Scientist: The target is YopX protein domain-containing protein from Flavobacteriales.
Target sequence: MTVHDLVGSYSIEGSNQEESSLPTYHGILTLSVDENNRIIAQWMIGEHQQNGTGFYKDQILVINFNYEGEDHTIYKGVAVYRCLNKDVLDGFWSEKHGNPLYLGSEYCERIQHSKILN
Starting antibody Fv, heavy and light chains, each numbered sequentially: VH: QVQLVQSGAEVKKPGASVKVSCRASGYSIDDYGMSWVRQAPGQGLEWMGWIFPILDYADYSQKLQGRVTMTTDTSTNTVYMELRTLQSDDTAVYYCARGGEFSGDESTDTAFDVWGQGTTVTVSS VL: DVVMTQSPLSLPVTLGQPASISCRSSQSVLFGPGHLQLNWFQQGPGQSPRRLIYKASNRSSGVPDRFSGSGSGTDFTLKISRVEAEDVGVYYCMQLLYLPYTFGGGTKVEIK

Here is the predicted structure of the unmutated complex.
Amino acid sequence: MTVHDLVGSYSIEGSNQEESSLPTYHGILTLSVDENNRIIAQWMIGEHQQNGTGFYKDQILVINFNYEGEDHTIYKGVAVYRCLNKDVLDGFWSEKHGNPLYLGSEYCERIQHSKILN
Amino acid sequence: QVQLVQSGAEVKKPGASVKVSCRASGYSIDDYGMSWVRQAPGQGLEWMGWIFPILDYADYSQKLQGRVTMTTDTSTNTVYMELRTLQSDDTAVYYCARGGEFSGDESTDTAFDVWGQGTTVTVSS
Amino acid sequence: DVVMTQSPLSLPVTLGQPASISCRSSQSVLFGPGHLQLNWFQQGPGQSPRRLIYKASNRSSGVPDRFSGSGSGTDFTLKISRVEAEDVGVYYCMQLLYLPYTFGGGTKVEIK
Repeated sequence: MTVHDLVGSYSIEGSNQEESSLPTYHGILTLSVDENNRIIAQWMIGEHQQNGTGFYKDQILVINFNYEGEDHTIYKGVAVYRCLNKDVLDGFWSEKHGNPLYLGSEYCERIQHSKILN
Repeated sequence: QVQLVQSGAEVKKPGASVKVSCRASGYSIDDYGMSWVRQAPGQGLEWMGWIFPILDYADYSQKLQGRVTMTTDTSTNTVYMELRTLQSDDTAVYYCARGGEFSGDESTDTAFDVWGQGTTVTVSS
Repeated sequence: DVVMTQSPLSLPVTLGQPASISCRSSQSVLFGPGHLQLNWFQQGPGQSPRRLIYKASNRSSGVPDRFSGSGSGTDFTLKISRVEAEDVGVYYCMQLLYLPYTFGGGTKVEIK
């Protein structure tokens, strides 16, 4: 499996950096590949968006993400996914300003009927 | 000017289905999400689910899972919501509301910024 | 589900005077430490809701600057600095982080 096999959009079910994994948030992760075979990621979580760049090797997808908060501060973190296959990503994440005792989670499934090609 | 125009009022019997349309103008439905929200008489607002037309992907509130389907017709710039197996407590005004921009950046501020005029659905036995 | 609790339920006000509406969520609506996922709406009689405030404190386009929102974590406030006749209606807060998205029970603003 190559980095190009990961291109597309995925539904997300995830949890914040908290002791409980409930409630869960939902969203969409869209992956593309740049001219240097790096991953470009866009999330829409609770109708909010964030962006990231990363890489894929040996079934592990690593994405550095960021977003701008209400005070225009740039918030940063990392997400790591085990790519179980082309269609299923099982991951966790941590953000610098989140609770360091816990990891967020994100379970992603490919959207098969997308109008977006690859 | 962005507008959402919904289909007209419906009267249904218990067990029937209703399909409400929401036609967008001033923008393409492929660029934004769309939510449906209902309001029972004299009650507050209840979110039903969302659809992202460019993805042909919808997610529904767990309360309505299995009874609701949202679909699109890009050629008419229209989103549909179908609610099946209607009961009397499904009597409500049903609204469509625009969601966030699908490939926008963090400056996007469109979530629930534009609402349809509402469609009254009455379920009576 | 995240419960959104508004107070007061009914708010009679005098024209030209300030009004304040409270909204409390049963869980933080902060996505990470950066974004508050809270909107405010006004619904006039027989009308669709209209968005007033998004992300807790940002006014929507066309909303007069007499409306302001504030808050953090679980406690939020909508203020109207000088109430006008067109401000009557029911006001709702809404959280947009956890599915299902949930609204407060509403606050009915009336002119005395």
The structures here are computed models, and every change in binding is likewise a prediction, not a measurement. Round one combines heavy-chain E106K with light-chain G34D and Y98A. Does this set leave the target bound more firmly than the starting design does?

Colleague: No, just as firmly, by prediction, so the start remains the current lead. Heavy-chain E106, in CDR-H3, rests against the target's Y67, while K106 only grazes Q49. In CDR-L1, G34 has little contact, whereas D34 hydrogen-bonds to the target's Y75 and lies against it, though close to the like-charged D71. In CDR-L3, Y98 hydrogen-bonds to N16 and covers P23, T24 and Y25; A98 loses nearly all of that. The modelled pose also shifts. Perhaps the new polar contact at Y75 offsets the lost tyrosine, but the mutations aren't separated.

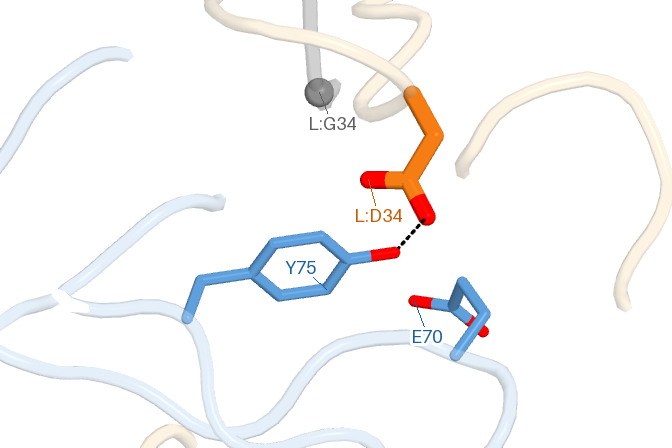
Light-chain G34D, with the old binder laid onto the new pose: old side chain gray, new one orange, and the target's E70 and Y75 blue. Only one of the repeated predictions is pictured each time, with dashes for its possible hydrogen bonds; the text goes by what most predictions agree on, which may be fewer bonds.

Scientist: Next, heavy-chain F102N and E106Y with light-chain F31Y. Can this combination be regarded as beneficial for engagement of the target?

Colleague: No, it is predicted to be strongly detrimental, and the current lead stays. F102, in CDR-H3, sits against the target's I116; N102 leaves it and just brushes T30. Y106 trades Y67 for Q42, Q49 and N51. In CDR-L1, Y31 keeps F31's contacts with Y25 and I45 and adds a hydrogen bond to the target's own E106. A likely factor is the small polar asparagine replacing a greasy ring beside an isoleucine, though the three mutations come together.

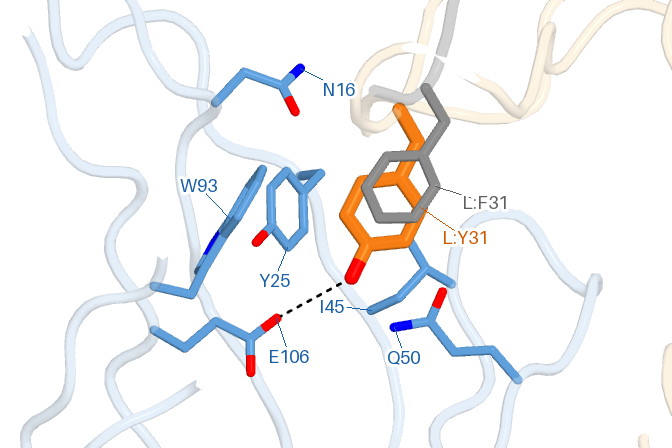
Light-chain F31Y, with the target's N16, Y25, I45, Q50, W93 and E106.

Scientist: Does the set of heavy-chain P53D, E101K and G104R plus light-chain Y98F strengthen how the binder holds onto the target?

Colleague: No, binding is expected to get much weaker, so none of it is kept. F98 still covers P23, T24 and Y25 but, without the hydroxyl, loses the hydrogen bond to N16. In CDR-H3, E101 gives up its backbone hydrogen bond to Q49, and K101 only skims M44. R104 gains backbone hydrogen bonds to Q42 and Q49. In CDR-H2, P53 lightly touches the target's K115, and D53 has no steady contact. The lost polar contacts may contribute, but they don't clearly account for so large a drop.

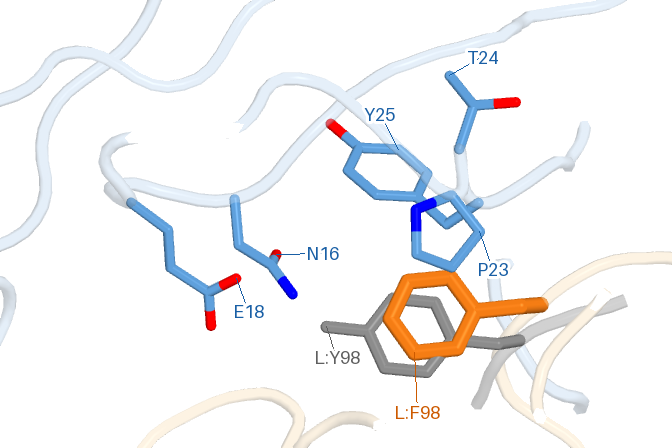
Light-chain Y98F, with the target's N16, E18, P23, T24 and Y25.

Scientist: In terms of binding, is the variant with heavy-chain D59N and F102T and light-chain L97V an improvement or a regression over the current lead?

Colleague: A regression, according to the predictions, and the current lead holds. F102 again loses its place against I116, with T102 making only slight contact with Q42 and M44. In CDR-H2, D59 and N59 both just graze the target's H26. In CDR-L3, L97 lightly touches N16 and Y25, and V97 lightly touches Y25 and H26. The clearest loss is at 102, where threonine is probably too small and too polar to replace phenylalanine, but the set doesn't isolate it.

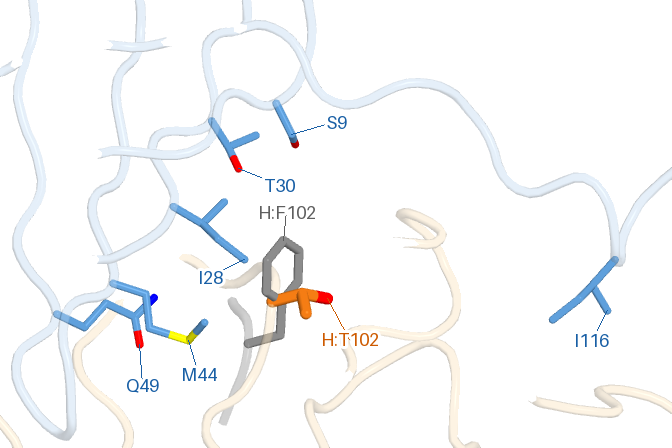
Heavy-chain F102T, with the target's S9, I28, T30, M44, Q49 and I116.

Scientist: Now a single mutation, light-chain G32R. Does it leave the target bound more firmly than the current lead does?

Colleague: No, less firmly, by prediction, and it is dropped. G32, in CDR-L1, only lightly touches N16, Y67 and E95. R32 reaches H48, Y67 and W93 and forms a salt bridge with the target's E106. Nearby, light-chain Q37 gains hydrogen bonds to the backbone of I45 and E47, while light-chain Y101 no longer rests against E47. On contacts alone this looks favorable, so they don't explain the result. One possibility is that a long side chain is poorly accommodated where glycine has none.

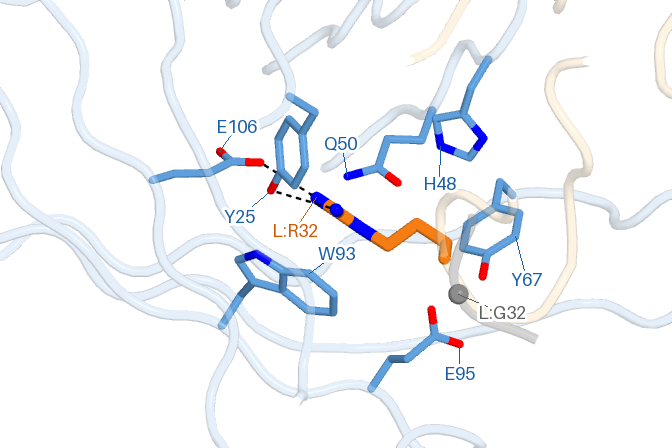
Light-chain G32R, with the target's Y25, H48, Q50, Y67, W93, E95 and E106.

Scientist: Can heavy-chain Y57W, also on its own, be regarded as beneficial for engagement of the target?

Colleague: Yes, it is predicted to be beneficial, and W57 joins the current lead. In CDR-H2, tyrosine and tryptophan both lie against the target's S11, I28 and I111. The other listed change is light-chain K55 gaining a hydrogen bond to H48. Tryptophan's larger aromatic surface may cover the isoleucines better, but the contacts themselves hardly differ.

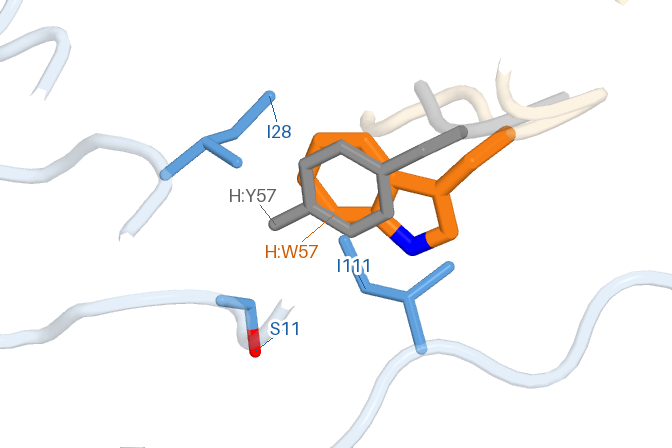
Heavy-chain Y57W, with the target's S11, I28 and I111.

Scientist: Onto that lead go heavy-chain L55I and light-chain L30M, P33E and Y98Q. Does this strengthen how the binder holds onto the target?

Colleague: No, modelled binding stays roughly where it was, and the current lead is unchanged. In CDR-H2, I55 keeps L55's contacts with S9 and I28. In CDR-L1, M30 keeps the backbone hydrogen bond to N16, while E33 swaps Y75 for G98 and stays against E95 and H97. Q98 gives up N16, P23 and Y25 but hydrogen-bonds to T24 and rests on H26. Heavy-chain D59 gains a salt bridge with K115; light-chain H35 and N58 lose hydrogen bonds to H48 and E70. Gains and losses may simply cancel, with E33 placing a negative charge beside the target's E95.

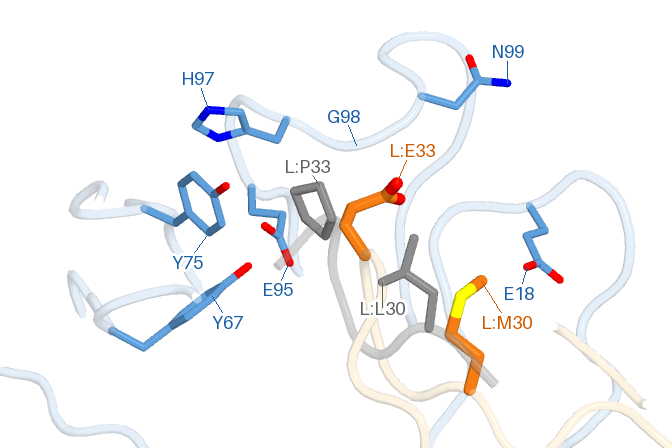
Light-chain P33E and L30M, with the target's E18, Y67, Y75, E95, H97, G98 and N99.

Scientist: In terms of binding, is the variant with heavy-chain F102L and D105E and light-chain L30A and S57V an improvement or a regression over the current lead?

Colleague: Neither; it is predicted to perform on par, so nothing is carried forward. F102 lies against I28 in this lead, and L102 covers both I28 and M44. That fits a spot that accepts another greasy side chain. A30 keeps the hydrogen bond to N16, which comes from the backbone. In CDR-H3, D105 makes only slight contact with Q49, and E105 none that lasts. In CDR-L2, V57 gains contact with the target's E70, where light-chain K55 also forms a salt bridge.

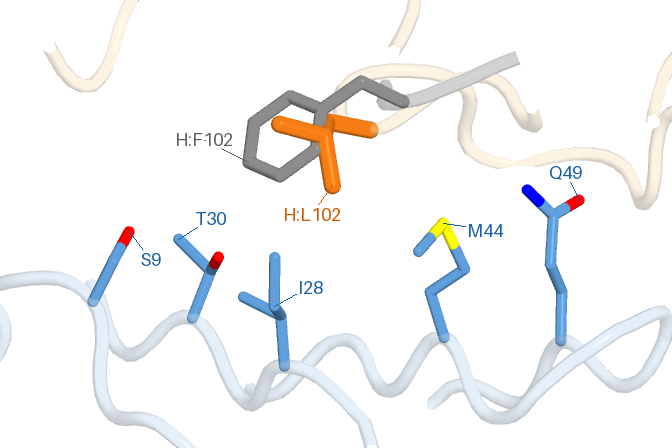
Heavy-chain F102L, with the target's S9, I28, T30, M44 and Q49.

Scientist: Light-chain G32Q comes alone. Does it leave the target bound more firmly than the current lead does?

Colleague: No, less firmly, in the predictions, and glycine stays. Q32 rests on the target's Y67, which G32 only grazes. Meanwhile light-chain P33 loses E95, and H35 loses both its hydrogen bond to H48 and its contact there. As with arginine, adding a side chain at 32 may disturb the fit of its neighbors, even without a charge.

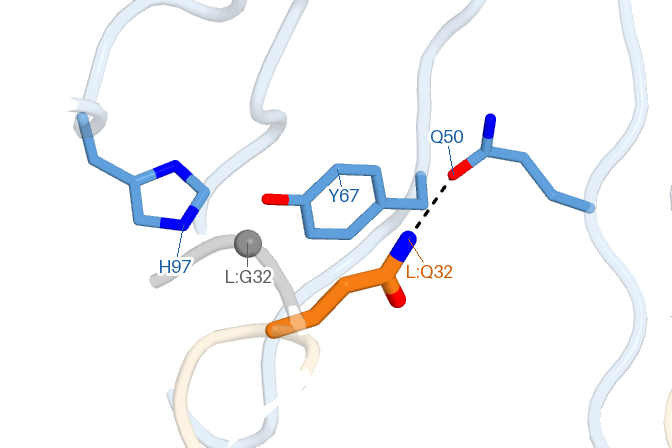
Light-chain G32Q, with the target's Q50, Y67 and H97.

Scientist: Can heavy-chain D109S, another lone mutation, be regarded as beneficial for engagement of the target?

Colleague: No, it is computed to be inconsequential, and D109 remains. In CDR-H3, D109 has no steady contact in this lead, while S109 hydrogen-bonds to the target's E47. Against that, G100 loses its backbone hydrogen bond to E47, A111 leaves E47 and F102 leaves I28. Light-chain F31 and H35 pick up contacts with H48, G69 and E70. The new hydrogen bond is probably offset by the losses around it.

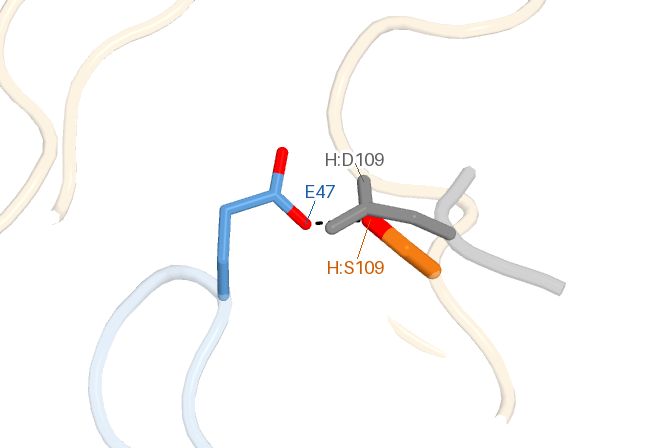
Heavy-chain D109S, with the target's E47.

Scientist: The next round returns heavy-chain 57 to tyrosine, W57Y, and adds heavy-chain S103N with light-chain Q37Y and L99H. Does this strengthen how the binder holds onto the target?

Colleague: Yes, it is predicted to strengthen binding, and all four mutations enter the current lead. Y57 keeps S11 and I111 but lets go of I28, which heavy-chain W50 now covers. In CDR-L1, Y37 lies against G46 and H48, where Q37 has only light contact. In CDR-L3, H99 keeps L99's place on H26 and adds a hydrogen bond to it, plus a backbone-to-backbone one with T24. N103 just brushes Q42 and Q49. Heavy-chain D59 and D109 gain hydrogen bonds to H26 and H48, while light-chain H35 and K55 lose theirs to H48. Polar and aromatic groups plausibly suit these two target histidines, but no single mutation can take the credit.

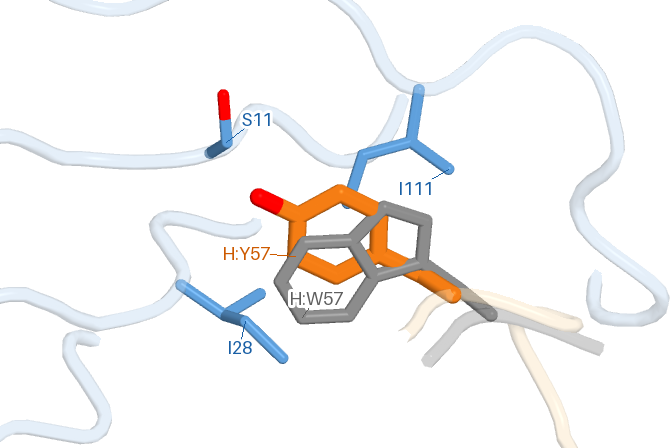
Heavy-chain W57Y, with the target's S11, I28 and I111.

Scientist: In terms of binding, is the variant with heavy-chain L55Y and light-chain P33F and L96I an improvement or a regression over the current lead?

Colleague: An improvement, by prediction, and all three are carried forward. Y55 stays on S9 and I28 and exchanges I111 for I116. Heavy-chain Y57 regains I28, and N103 now hydrogen-bonds to Q42 and, through its backbone, to Q49. F33 makes only slight contact with Y67 and E95, whereas P33 sits against Y67. In CDR-L3, I96 keeps L96's contact with E47. The broader aromatic ring at 55 may suit this greasy patch, though its share of the gain is unknown.

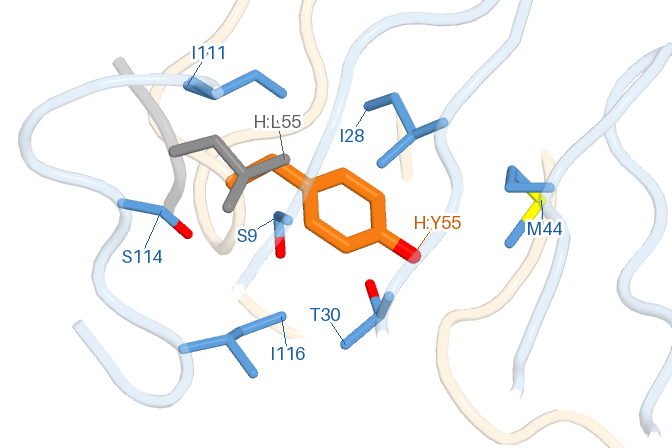
Heavy-chain L55Y, with the target's S9, I28, T30, M44, I111, S114 and I116.

Scientist: Three light-chain mutations in CDR-L3 follow: Y98L, H99K and Y101W. Does the set leave the target bound more firmly than the current lead does?

Colleague: No, far less firmly, the predictions say, and it is rejected. L98 keeps P23 and T24 but loses Y25 and the hydrogen bond to N16. K99 keeps its backbone pairing with T24 and its contact with H26, but not the hydrogen bond to H26. W101 still lies against E47 without Y101's hydrogen bond to it. Losing three polar contacts at once is a plausible cause, and the set can't rank them.

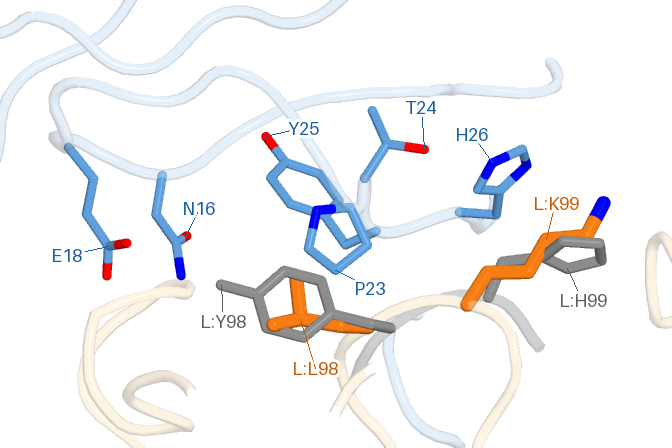
Light-chain Y98L and H99K, with the target's N16, E18, P23, T24, Y25 and H26.

Scientist: Can heavy-chain I54W with light-chain Y98R and Y101F be regarded as beneficial for engagement of the target?

Colleague: No, it is predicted to be severely detrimental, and the current lead stands. In CDR-H2, I54 pairs backbone to backbone with K115 and rests on I116; W54 keeps no steady contact. R98 forms a salt bridge with E13 and hydrogen-bonds to the backbone of P23, but gives up N16 and Y25. F101 stays against E47 without the hydrogen bond. Heavy-chain Y55 also loses I116, and D59 loses H26. Tryptophan's bulk may not fit at 54, though the mutations aren't separated.

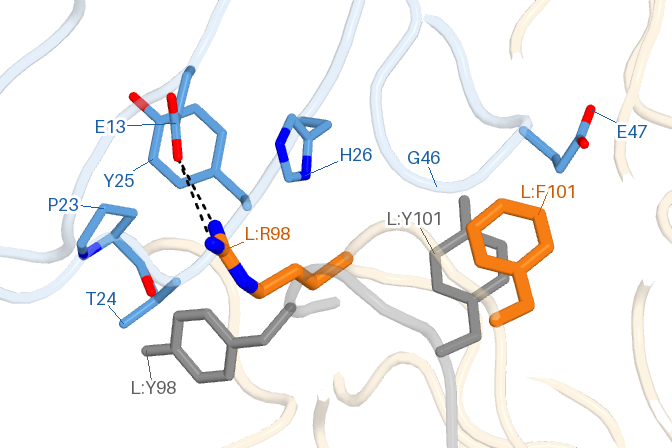
Light-chain Y98R and Y101F, with the target's E13, P23, T24, Y25, H26, G46 and E47.

Scientist: Which design comes out on top, then?

Colleague: The one carrying heavy-chain L55Y and S103N with light-chain P33F, Q37Y, L96I and L99H. It is predicted to bind far better than the start.
Final heavy and light chains: VH: QVQLVQSGAEVKKPGASVKVSCRASGYSIDDYGMSWVRQAPGQGLEWMGWIFPIYDYADYSQKLQGRVTMTTDTSTNTVYMELRTLQSDDTAVYYCARGGEFNGDESTDTAFDVWGQGTTVTVSS VL: DVVMTQSPLSLPVTLGQPASISCRSSQSVLFGFGHLYLNWFQQGPGQSPRRLIYKASNRSSGVPDRFSGSGSGTDFTLKISRVEAEDVGVYYCMQILYHPYTFGGGTKVEIK

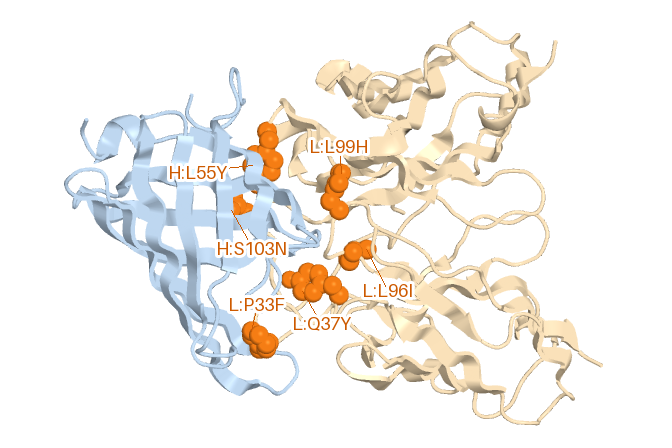
The whole final complex, with the target pale blue, the binder pale orange and the side chains that differ from the start shown as orange spheres.

Scientist: What does this target want from a binder?

Colleague: The predictions favor a greasy, partly aromatic heavy-chain surface over the target's I28, I111 and I116. At heavy-chain 57, tyrosine and tryptophan both appear in successful leads. At 55, leucine and isoleucine serve, and tyrosine arrives with a gain. Position 102 accepts phenylalanine or leucine, while asparagine and threonine appear only in losing sets. I54 is best kept, since tryptophan there loses its contacts.

The light chain needs more polar character. Y98 can both cover P23, T24 and Y25 and bond to N16. Phenylalanine, leucine and arginine there fall in much weaker sets, yet alanine and glutamine fall in sets that hold level, so the tyrosine looks useful rather than proven essential. H99 suits H26, Y37 suits H48, and Y101 suits E47, all with the doubt that comes from grouped mutations.

The firmest warning concerns light-chain G32: arginine and glutamine, each tried alone, are both predicted to weaken binding. Leave that glycine bare, even when a larger side chain promises extra contacts.